Side-chain swaps in a minibinder against a MerR-type helix-turn-helix protein

The target, an HTH merR-type domain-containing protein from Kibdelosporangium phytohabitans: MIDSQFTYTVSEVAEQSGVAASAIRFYEKHGIITGTRTSGNQRRFTEDAACRVKVARVAQRIGYKVAEIADLLDGLPNNPKTEDWQRLHDDLIKEAEKRIAEINAQLAALKTGDKLCELPGSPTLS

The starting design, a 63-residue minibinder: STAELFAKLEAKADELLAAGKTLDEILDALFEIAPNSGDEDFRNYDFQDFLEAVEQKKKEIDQ

Predicted structure:
């Protein structure tokens, strides 16, 4: 049986995920995707590598640290199913909504006259 | 210091670009200088932006 788990090149994963080749190398270095070397010293990646990279890109934009993303993806079973990816998708939505709420709270504080350049607890002018 | 580390990274990238090294060889060397590039000592976007800039320079040289 041919091991088809590690068949995709850096270029193929980069194209499939919409990132630069250097980003694929970065994600491999930090455990987000798993690669192996062929006898010709070429990198090969799993079928789900592009999906993992797409998740990592979104999570970084939401504000996850790279180590947090690696941990998040380590929670996936081998050969993740639609339900597993949907759970991650839902978790990312919840975290993004949380961060939006935090930004909105800060915006509301700005609108009530809080001063950015004054000591903590500075009074509002009234 | 982070400033000293990025100076080393820039110098090594420029050296290897001028020497005609492959992107893979360049990236291997850069990861050796900054083995914990995803850690708190780097903001992820700053290092990834640097790597992408090196990749772009390599493409321009190779054209």
């Amino acid at each position: 049986m041919i091991d088809s788990q590690f068949t995709y090149t850096v270029s193929e994963v980069a194209e499939q995920s919409g990132v630069a080749a250097s980003a694929i190398r970065f994600y491999e270095k930090h455990g987000i995707i798993t690669g192996t070397r062929t006898s010709g010293n070429q990198r090969r990646f799993t079928e789900d590598a592009a999906c993992r990279v797409k998740v990592a890109r979104v999570a970084q934009r939401i504000g996850y640290k790279v180590a947090e993303i690696a941990d998040l993806l380590d929670g996936l079973p081998n050969n993740p199913k639609t339900e597993d990816w949907q759970r991650l998708h839902d978790d990312l939505i919840k975290e993004a909504e949380k961060r939006i709420a935090e930004i909105n709270a800060q915006l509301a504080a700005l609108k009530t006259g809080d001063k950015l350049c004054e000591l903590p607890g500075s009074p509002t002018l009234s | 210091s982070t400033a000293e580390l990025f100076a080393k990274l820039e110098a090594k990238a420029d050296e290897l670009l001028a020497a005609g090294k492959t992107l893979d060889e360049i990236l291997d060397a850069l990861f050796e200088i900054a083995p914990n590039s995803g850690d708190e000592d780097f903001r992820n976007y700053d290092f990834q932006d640097f790597l992408e800039a090196v990749e772009q320079k390599k493409k321009e040289i190779d054209q």

The site on the target includes a helical stretch bearing Ser22, Arg25, Phe26 and Lys29, along with Arg43 on a strand, Gln60 on a helix and Val66. From its second helix, the binder pairs Asp24 and Asp28 with both target arginines and lays Leu27 and Phe31 against the helical stretch. From its third, Phe47, Gln48 and Leu51 gather around target Phe26, while Glu55 hydrogen-bonds to target Ala21 and Ser22.

All structures and all shifts in binding here come from computation, and none has been checked by experiment. Each mutant is compared with the parent sequence, meaning the best design so far, and swaps always refer to the binder.

The p.Asp28Glu/p.Tyr45Asp/p.Leu51Ile mutant is predicted to bind much less avidly than the parent sequence. Its position on the target is uncertain, so only the old contacts can guide us. Binder Asp28 forms salt bridges with target Arg25 and Arg43, Tyr45 rests on target Gln60, and Leu51 on target Phe26. A longer acid, a lost ring or a shifted branch could each disturb the fit.

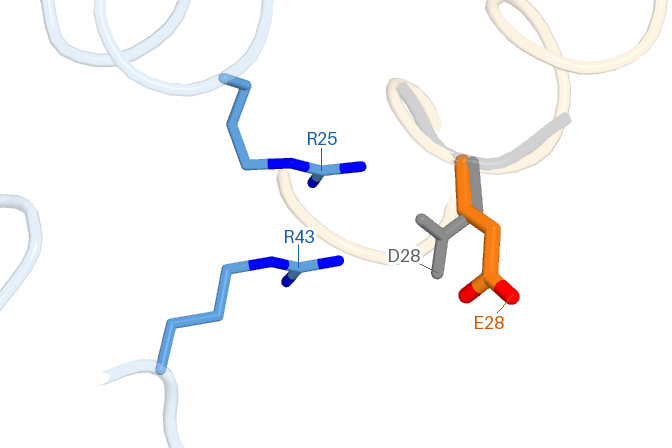
The p.Asp28Glu swap overlaid on the parent's pose near target Arg25 and Arg43, with the old side chain gray, the new one orange and target residues blue. Dashes in these pictures mark polar contacts in a single prediction; some don't hold up in repeat predictions, and the text doesn't count them.

Once p.Asn36Arg/p.Asn44Tyr is made, the binder is expected to grip more loosely, with no reliable placement. Binder Asn36 has no lasting contact in the parent, but Asn44 lies against target Val66, where a bulky ring may be hard to accommodate.

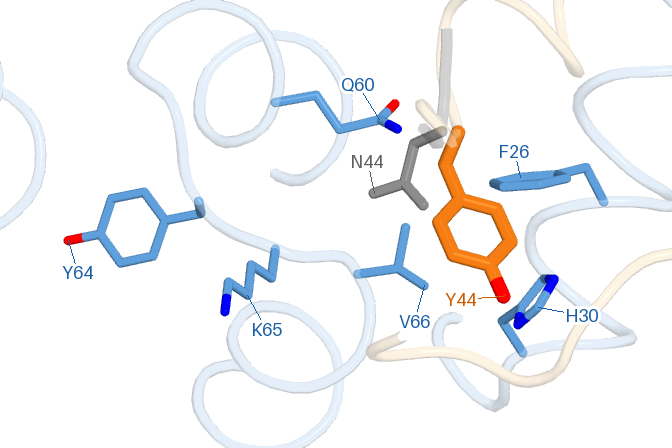
The p.Asn44Tyr swap with target Phe26, His30, Gln60, Tyr64, Lys65 and Val66.

Under p.Asp24Gln/p.Phe31Met/p.Phe47Tyr, predicted binding is far worse, and the binding mode is unresolved. Glutamine removes the charge that binder Asp24 offers target Arg25 and Arg43. Methionine replaces the ring lying across target Arg25, Phe26 and Lys29, and tyrosine adds a hydroxyl to a ring that meets target Phe26. Any of these could be costly.

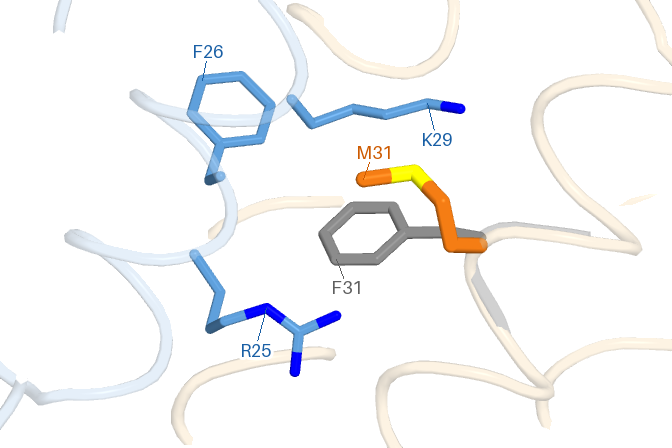
The p.Phe31Met swap superimposed on the parent's pose, with target Arg25, Phe26 and Lys29.

Next is p.Leu51Ala/p.Glu55Arg: modelled binding deteriorates sharply, leaving no trustworthy arrangement to inspect. Alanine is probably too short to cover target Phe26 as leucine does. Binder Glu55 bonds to the backbone of target Ala21 and Ser22 and to the serine side chain, and arginine cannot accept hydrogen bonds as a carboxylate can.

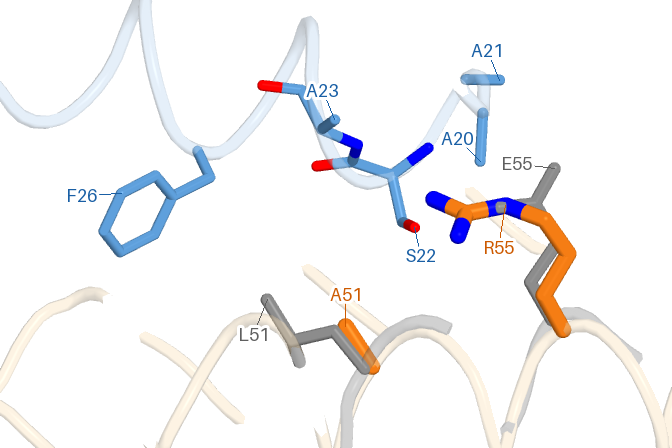
The p.Leu51Ala/p.Glu55Arg swaps placed on the parent's pose, with target Ala20, Ala21, Ser22, Ala23 and Phe26.

With p.Phe31Tyr/p.Glu40Asp/p.Glu52Arg adopted, the binder is predicted to bind far more loosely, in an uncertain orientation. Binder Glu40 is a loop residue without steady contact. The likelier causes are the new hydroxyl at position 31, beside target Phe26, and the charge reversal at position 52, which lies against target Ala20 on an arginine-rich surface.

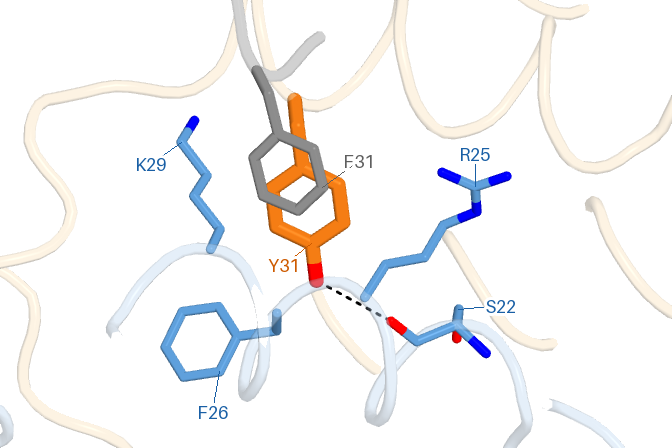
The p.Phe31Tyr swap with target Ser22, Arg25, Phe26 and Lys29.

Of the parent sequence and the p.Asp28Leu/p.Gly38Lys/p.Tyr45Leu mutant, the better predicted binder is the parent. The mutant's contacts cannot be read with confidence. Leucine cannot keep the salt bridges of binder Asp28, and Tyr45, which meets target Gln60 and the Arg61 backbone, loses its ring and hydroxyl. Lysine also adds bulk where loop Gly38 only grazes target His30 and Val66.

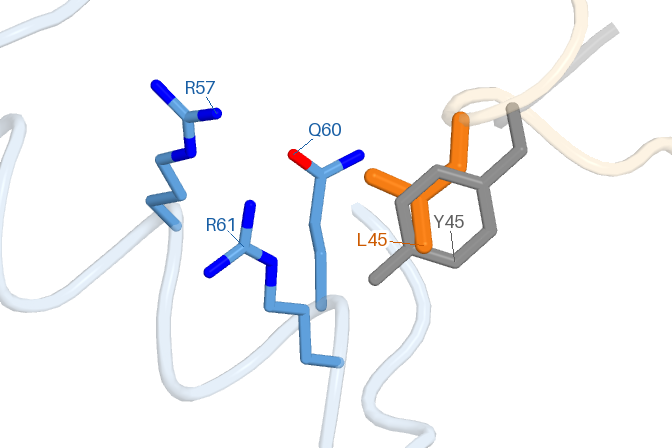
The p.Tyr45Leu swap with target Arg57, Gln60 and Arg61.

The p.Ser37Thr/p.Gln48Ala/p.Leu51Lys mutant should, by prediction, bind much less avidly, and it finds no dependable position. Binder Ser37, which hydrogen-bonds to target His30, gains a methyl group. Alanine gives up the reach of Gln48 to target Phe26 and Gln60, and lysine at 51 brings a charge to target Phe26. Together these last two may strip that ring of nonpolar cover.

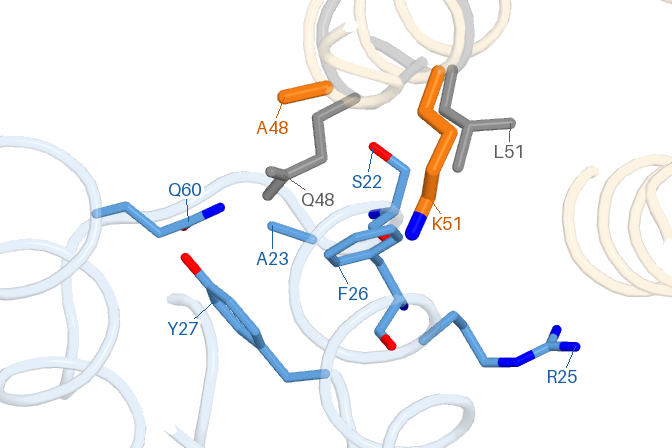
The p.Gln48Ala/p.Leu51Lys swaps overlaid on the parent's pose, with target Ser22, Ala23, Arg25, Phe26, Tyr27 and Gln60.

Once p.Gly38Leu/p.Glu55Gln is made, the modelled grip is far looser and the docking uncertain. Glutamine keeps the length of binder Glu55 but lacks its charge, which may weaken the hydrogen bonds to target Ala21 and Ser22. Leucine could also strain the binder loop where glycine sat.

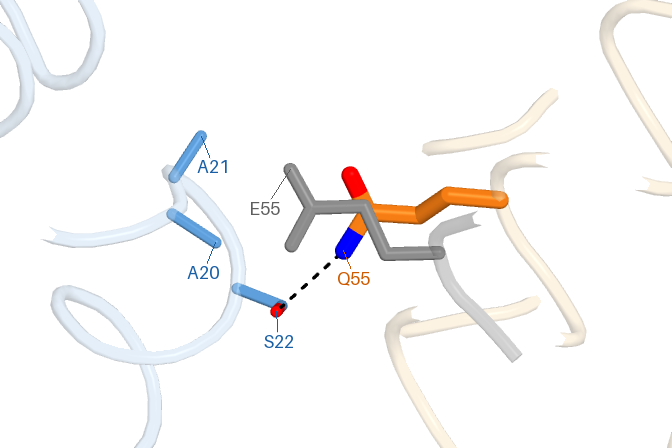
The p.Glu55Gln swap with target Ala20, Ala21 and Ser22.

Under p.Phe31Leu/p.Phe47Trp/p.Gln48Asn, computed binding is worse, without a well-defined complex. All three binder positions touch target Phe26. One loses its ring, one gains a larger ring and one is shortened, so the packing there may suffer in several ways.

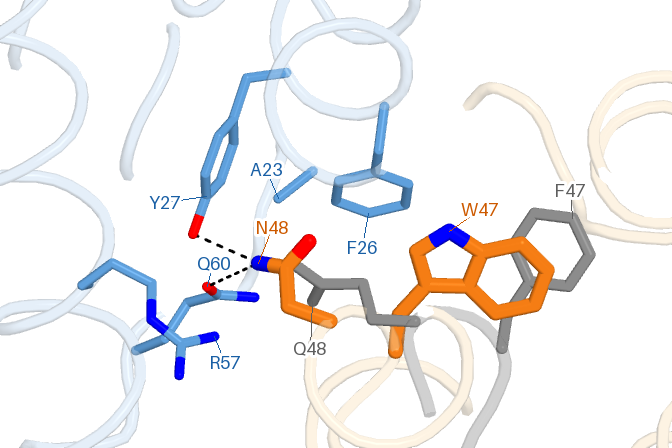
The p.Phe47Trp/p.Gln48Asn swaps with target Ala23, Phe26, Tyr27, Arg57 and Gln60.

Now take p.Phe6Trp/p.Asn44Glu: predicted binding improves over the parent sequence. Where binder Asn44 met only target Val66, Glu44 also reaches target Phe26 and His30. Its neighbor Tyr45 gains packing on target Phe26 and Val66 and a hydrogen bond to the target Tyr64 backbone. Position 6, in the first helix, makes no steady contact either way, so the longer, flexible glutamate is the likelier contributor, though it is not tested alone. Both swaps enter the parent sequence.

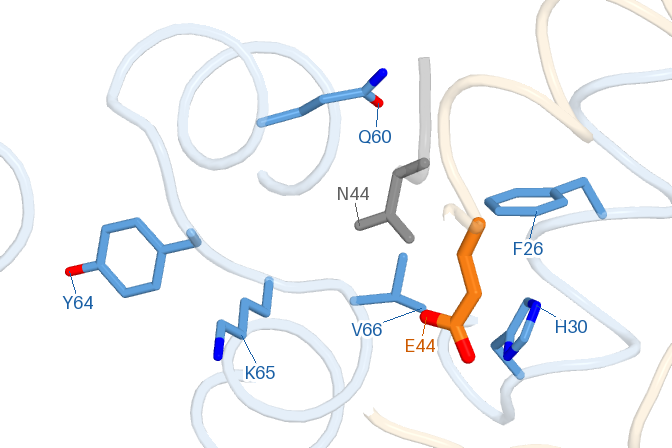
The p.Asn44Glu swap with target Phe26, His30, Gln60, Tyr64, Lys65 and Val66.

With p.Asp24Glu/p.Glu55Gln adopted, the binder is expected to bind much more loosely, and its placement is doubtful. Binder position 24, paired with target Arg25, keeps its charge but grows longer. This is the second steep predicted loss involving Gln55, which suggests, without proving, that target Ala21 and Ser22 prefer a carboxylate.

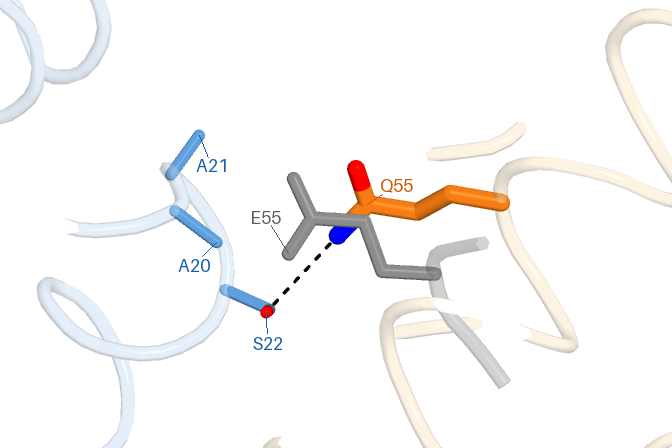
The p.Glu55Gln swap beside target Ala20, Ala21 and Ser22.

Between the parent sequence and the p.Glu10Arg/p.Pro35Glu mutant, the better predicted binder is the mutant, by a wide margin. Binder Pro35 only brushes target Lys29, whereas Glu35 forms a salt bridge with it. Removing proline may also steady the second helix. Position 10 has no lasting target contact before or after, although an indirect contribution remains possible. Both swaps are carried forward.

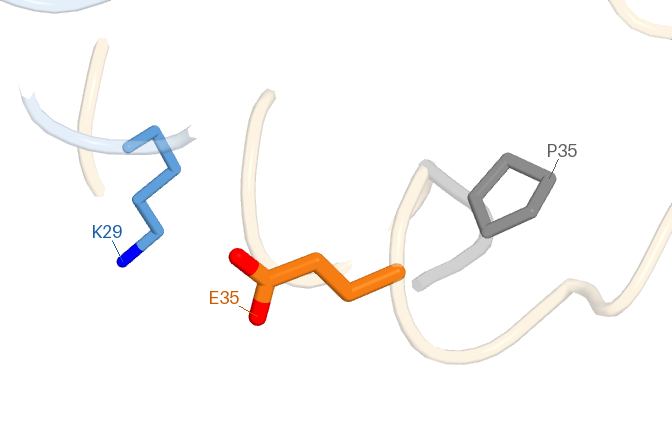
The p.Pro35Glu swap with target Lys29.

The p.Asp24Glu/p.Phe31Ile/p.Tyr45Phe mutant is modelled to bind far less avidly than the parent sequence. Binder Glu24 still pairs with target Arg25 and adds target Arg37, while Ile31 keeps the same neighbors as Phe31. Phe45, however, lacks the tyrosine's hydrogen bonds to the backbone of target Tyr64 and Val66 and touches only target Gln60 and Arg61. Binder Glu35 loses target Lys29, and Glu44 loses target Phe26 and His30. New contacts from binder Glu44 to the target Val66 backbone and from Leu51 to target Phe26 apparently do not compensate. The parent stays.

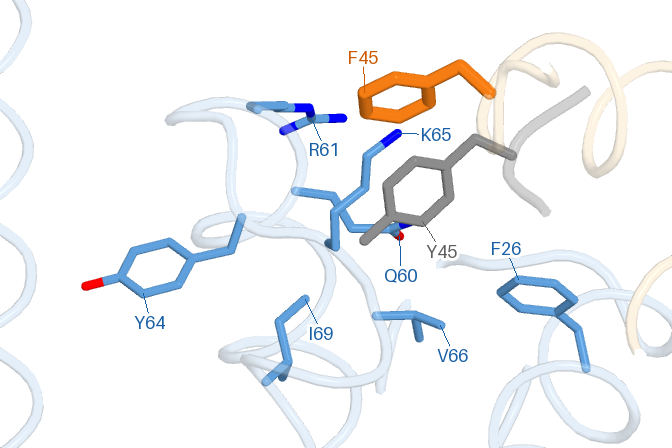
The p.Tyr45Phe swap with target Phe26, Gln60, Arg61, Tyr64, Lys65, Val66 and Ile69.

Once p.Ala34Val/p.Tyr45Met/p.Gln48Ile is made, the binder is predicted to grip more tightly. Binder Ile48 trades hydrogen bonds with target Tyr27 and Gln60 for packing on both target Phe26 and Tyr27, a plausible match of nonpolar side chain to aromatic rings. Met45 touches only target Gln60, so the tyrosine's backbone bonds are dispensable here and may not explain the previous result. Binder Glu44 leaves target His30 but gains target Lys65 and the Val66 backbone, and the backbone of binder Leu51 bonds to target Ser22. Binder Val34 makes no steady contact. The credit cannot be divided, and all three swaps join the parent sequence.

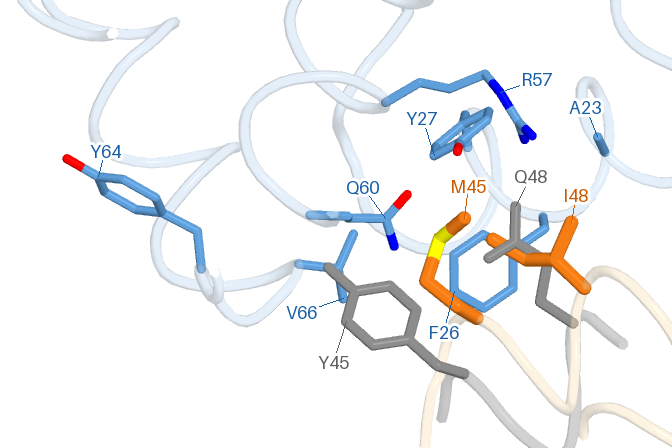
The p.Tyr45Met/p.Gln48Ile swaps with target Ala23, Phe26, Tyr27, Arg57, Gln60, Tyr64 and Val66.

Under p.Thr22Ser/p.Phe42Leu/p.Glu44Asn, predicted binding is worse. Of the two binder loop positions, 22 has no steady contact and 42 loses only a faint one with target Lys65. Asn44 merely skims target Phe26 and Gln60, giving up the glutamate's hold on target Lys65 and Val66. Although binder Ile48 gains target Ala23 and Glu52 pairs with target Arg57, the result again points toward glutamate at 44, which the parent keeps.

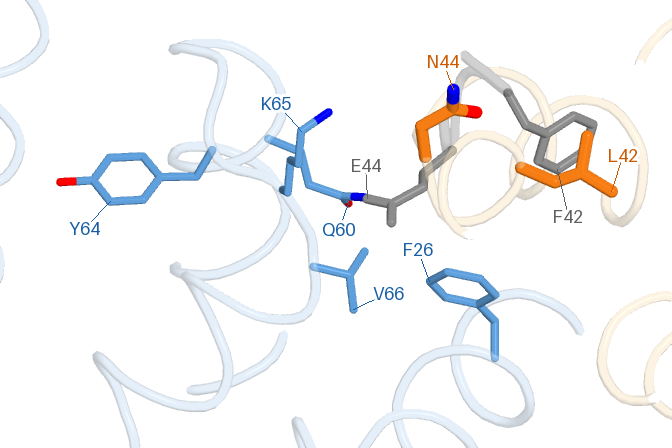
The p.Phe42Leu/p.Glu44Asn swaps with target Phe26, Gln60, Tyr64, Lys65 and Val66.

Consider p.Ile48Glu/p.Glu52Ala: computed binding deteriorates relative to the parent sequence. Binder Glu48 still touches target Phe26, hydrogen-bonds to target Tyr27 and Gln60, and forms a salt bridge with target Arg57. Yet these bonds may not repay the cost of drawing a charge out of water. Meanwhile binder Ala52 hardly reaches target Ala20 and Ser22, and the backbone bonds from binder positions 51 and 52 to target Ser22 disappear. Either swap could be responsible, and neither is kept.

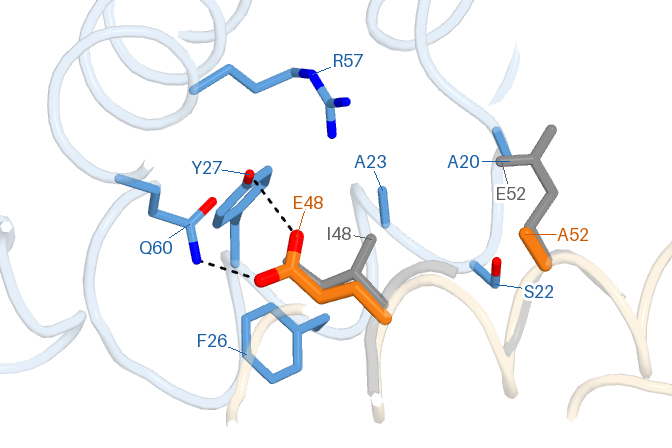
The p.Ile48Glu/p.Glu52Ala swaps with target Ala20, Ser22, Ala23, Phe26, Tyr27, Arg57 and Gln60.

The best design overall therefore carries p.Phe6Trp/p.Glu10Arg/p.Ala34Val/p.Pro35Glu/p.Asn44Glu/p.Tyr45Met/p.Gln48Ile. It is predicted to bind far better than the starting design, with a confidently modelled interface.

Its sequence is: STAELWAKLRAKADELLAAGKTLDEILDALFEIVENSGDEDFREMDFIDFLEAVEQKKKEIDQ

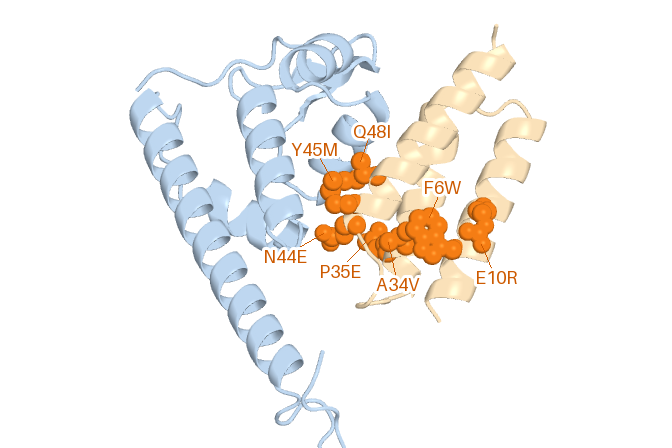
The whole final complex, with the target pale blue, the binder pale orange and the side chains that differ from the start as orange spheres.

For this target, the predictions favor a nonpolar center ringed by acids. Binder Phe31, Phe47, Ile48 and Leu51 surround target Phe26, with Ile48 also covering target Tyr27. Binder Leu27 lies on target Ser22 and Arg25, and Met45 on target Gln60. Around them, the binder's short Asp24 and Asp28 meet target Arg25, with Asp24 also reaching target Arg43, while Glu35 meets target Lys29. Binder Glu44 extends to target Lys65 and Val66, and Glu52 and Glu55 hold the target's Ala20 to Ser22 segment.

The predictions disfavor neutralizing or reversing these acids, lengthening the aspartates, reshaping the phenylalanines or Leu51, and placing small or charged side chains against target Phe26. Since every mutant combines swaps, these preferences are inferences, firmest where they recur, as at binder positions 31, 44 and 55.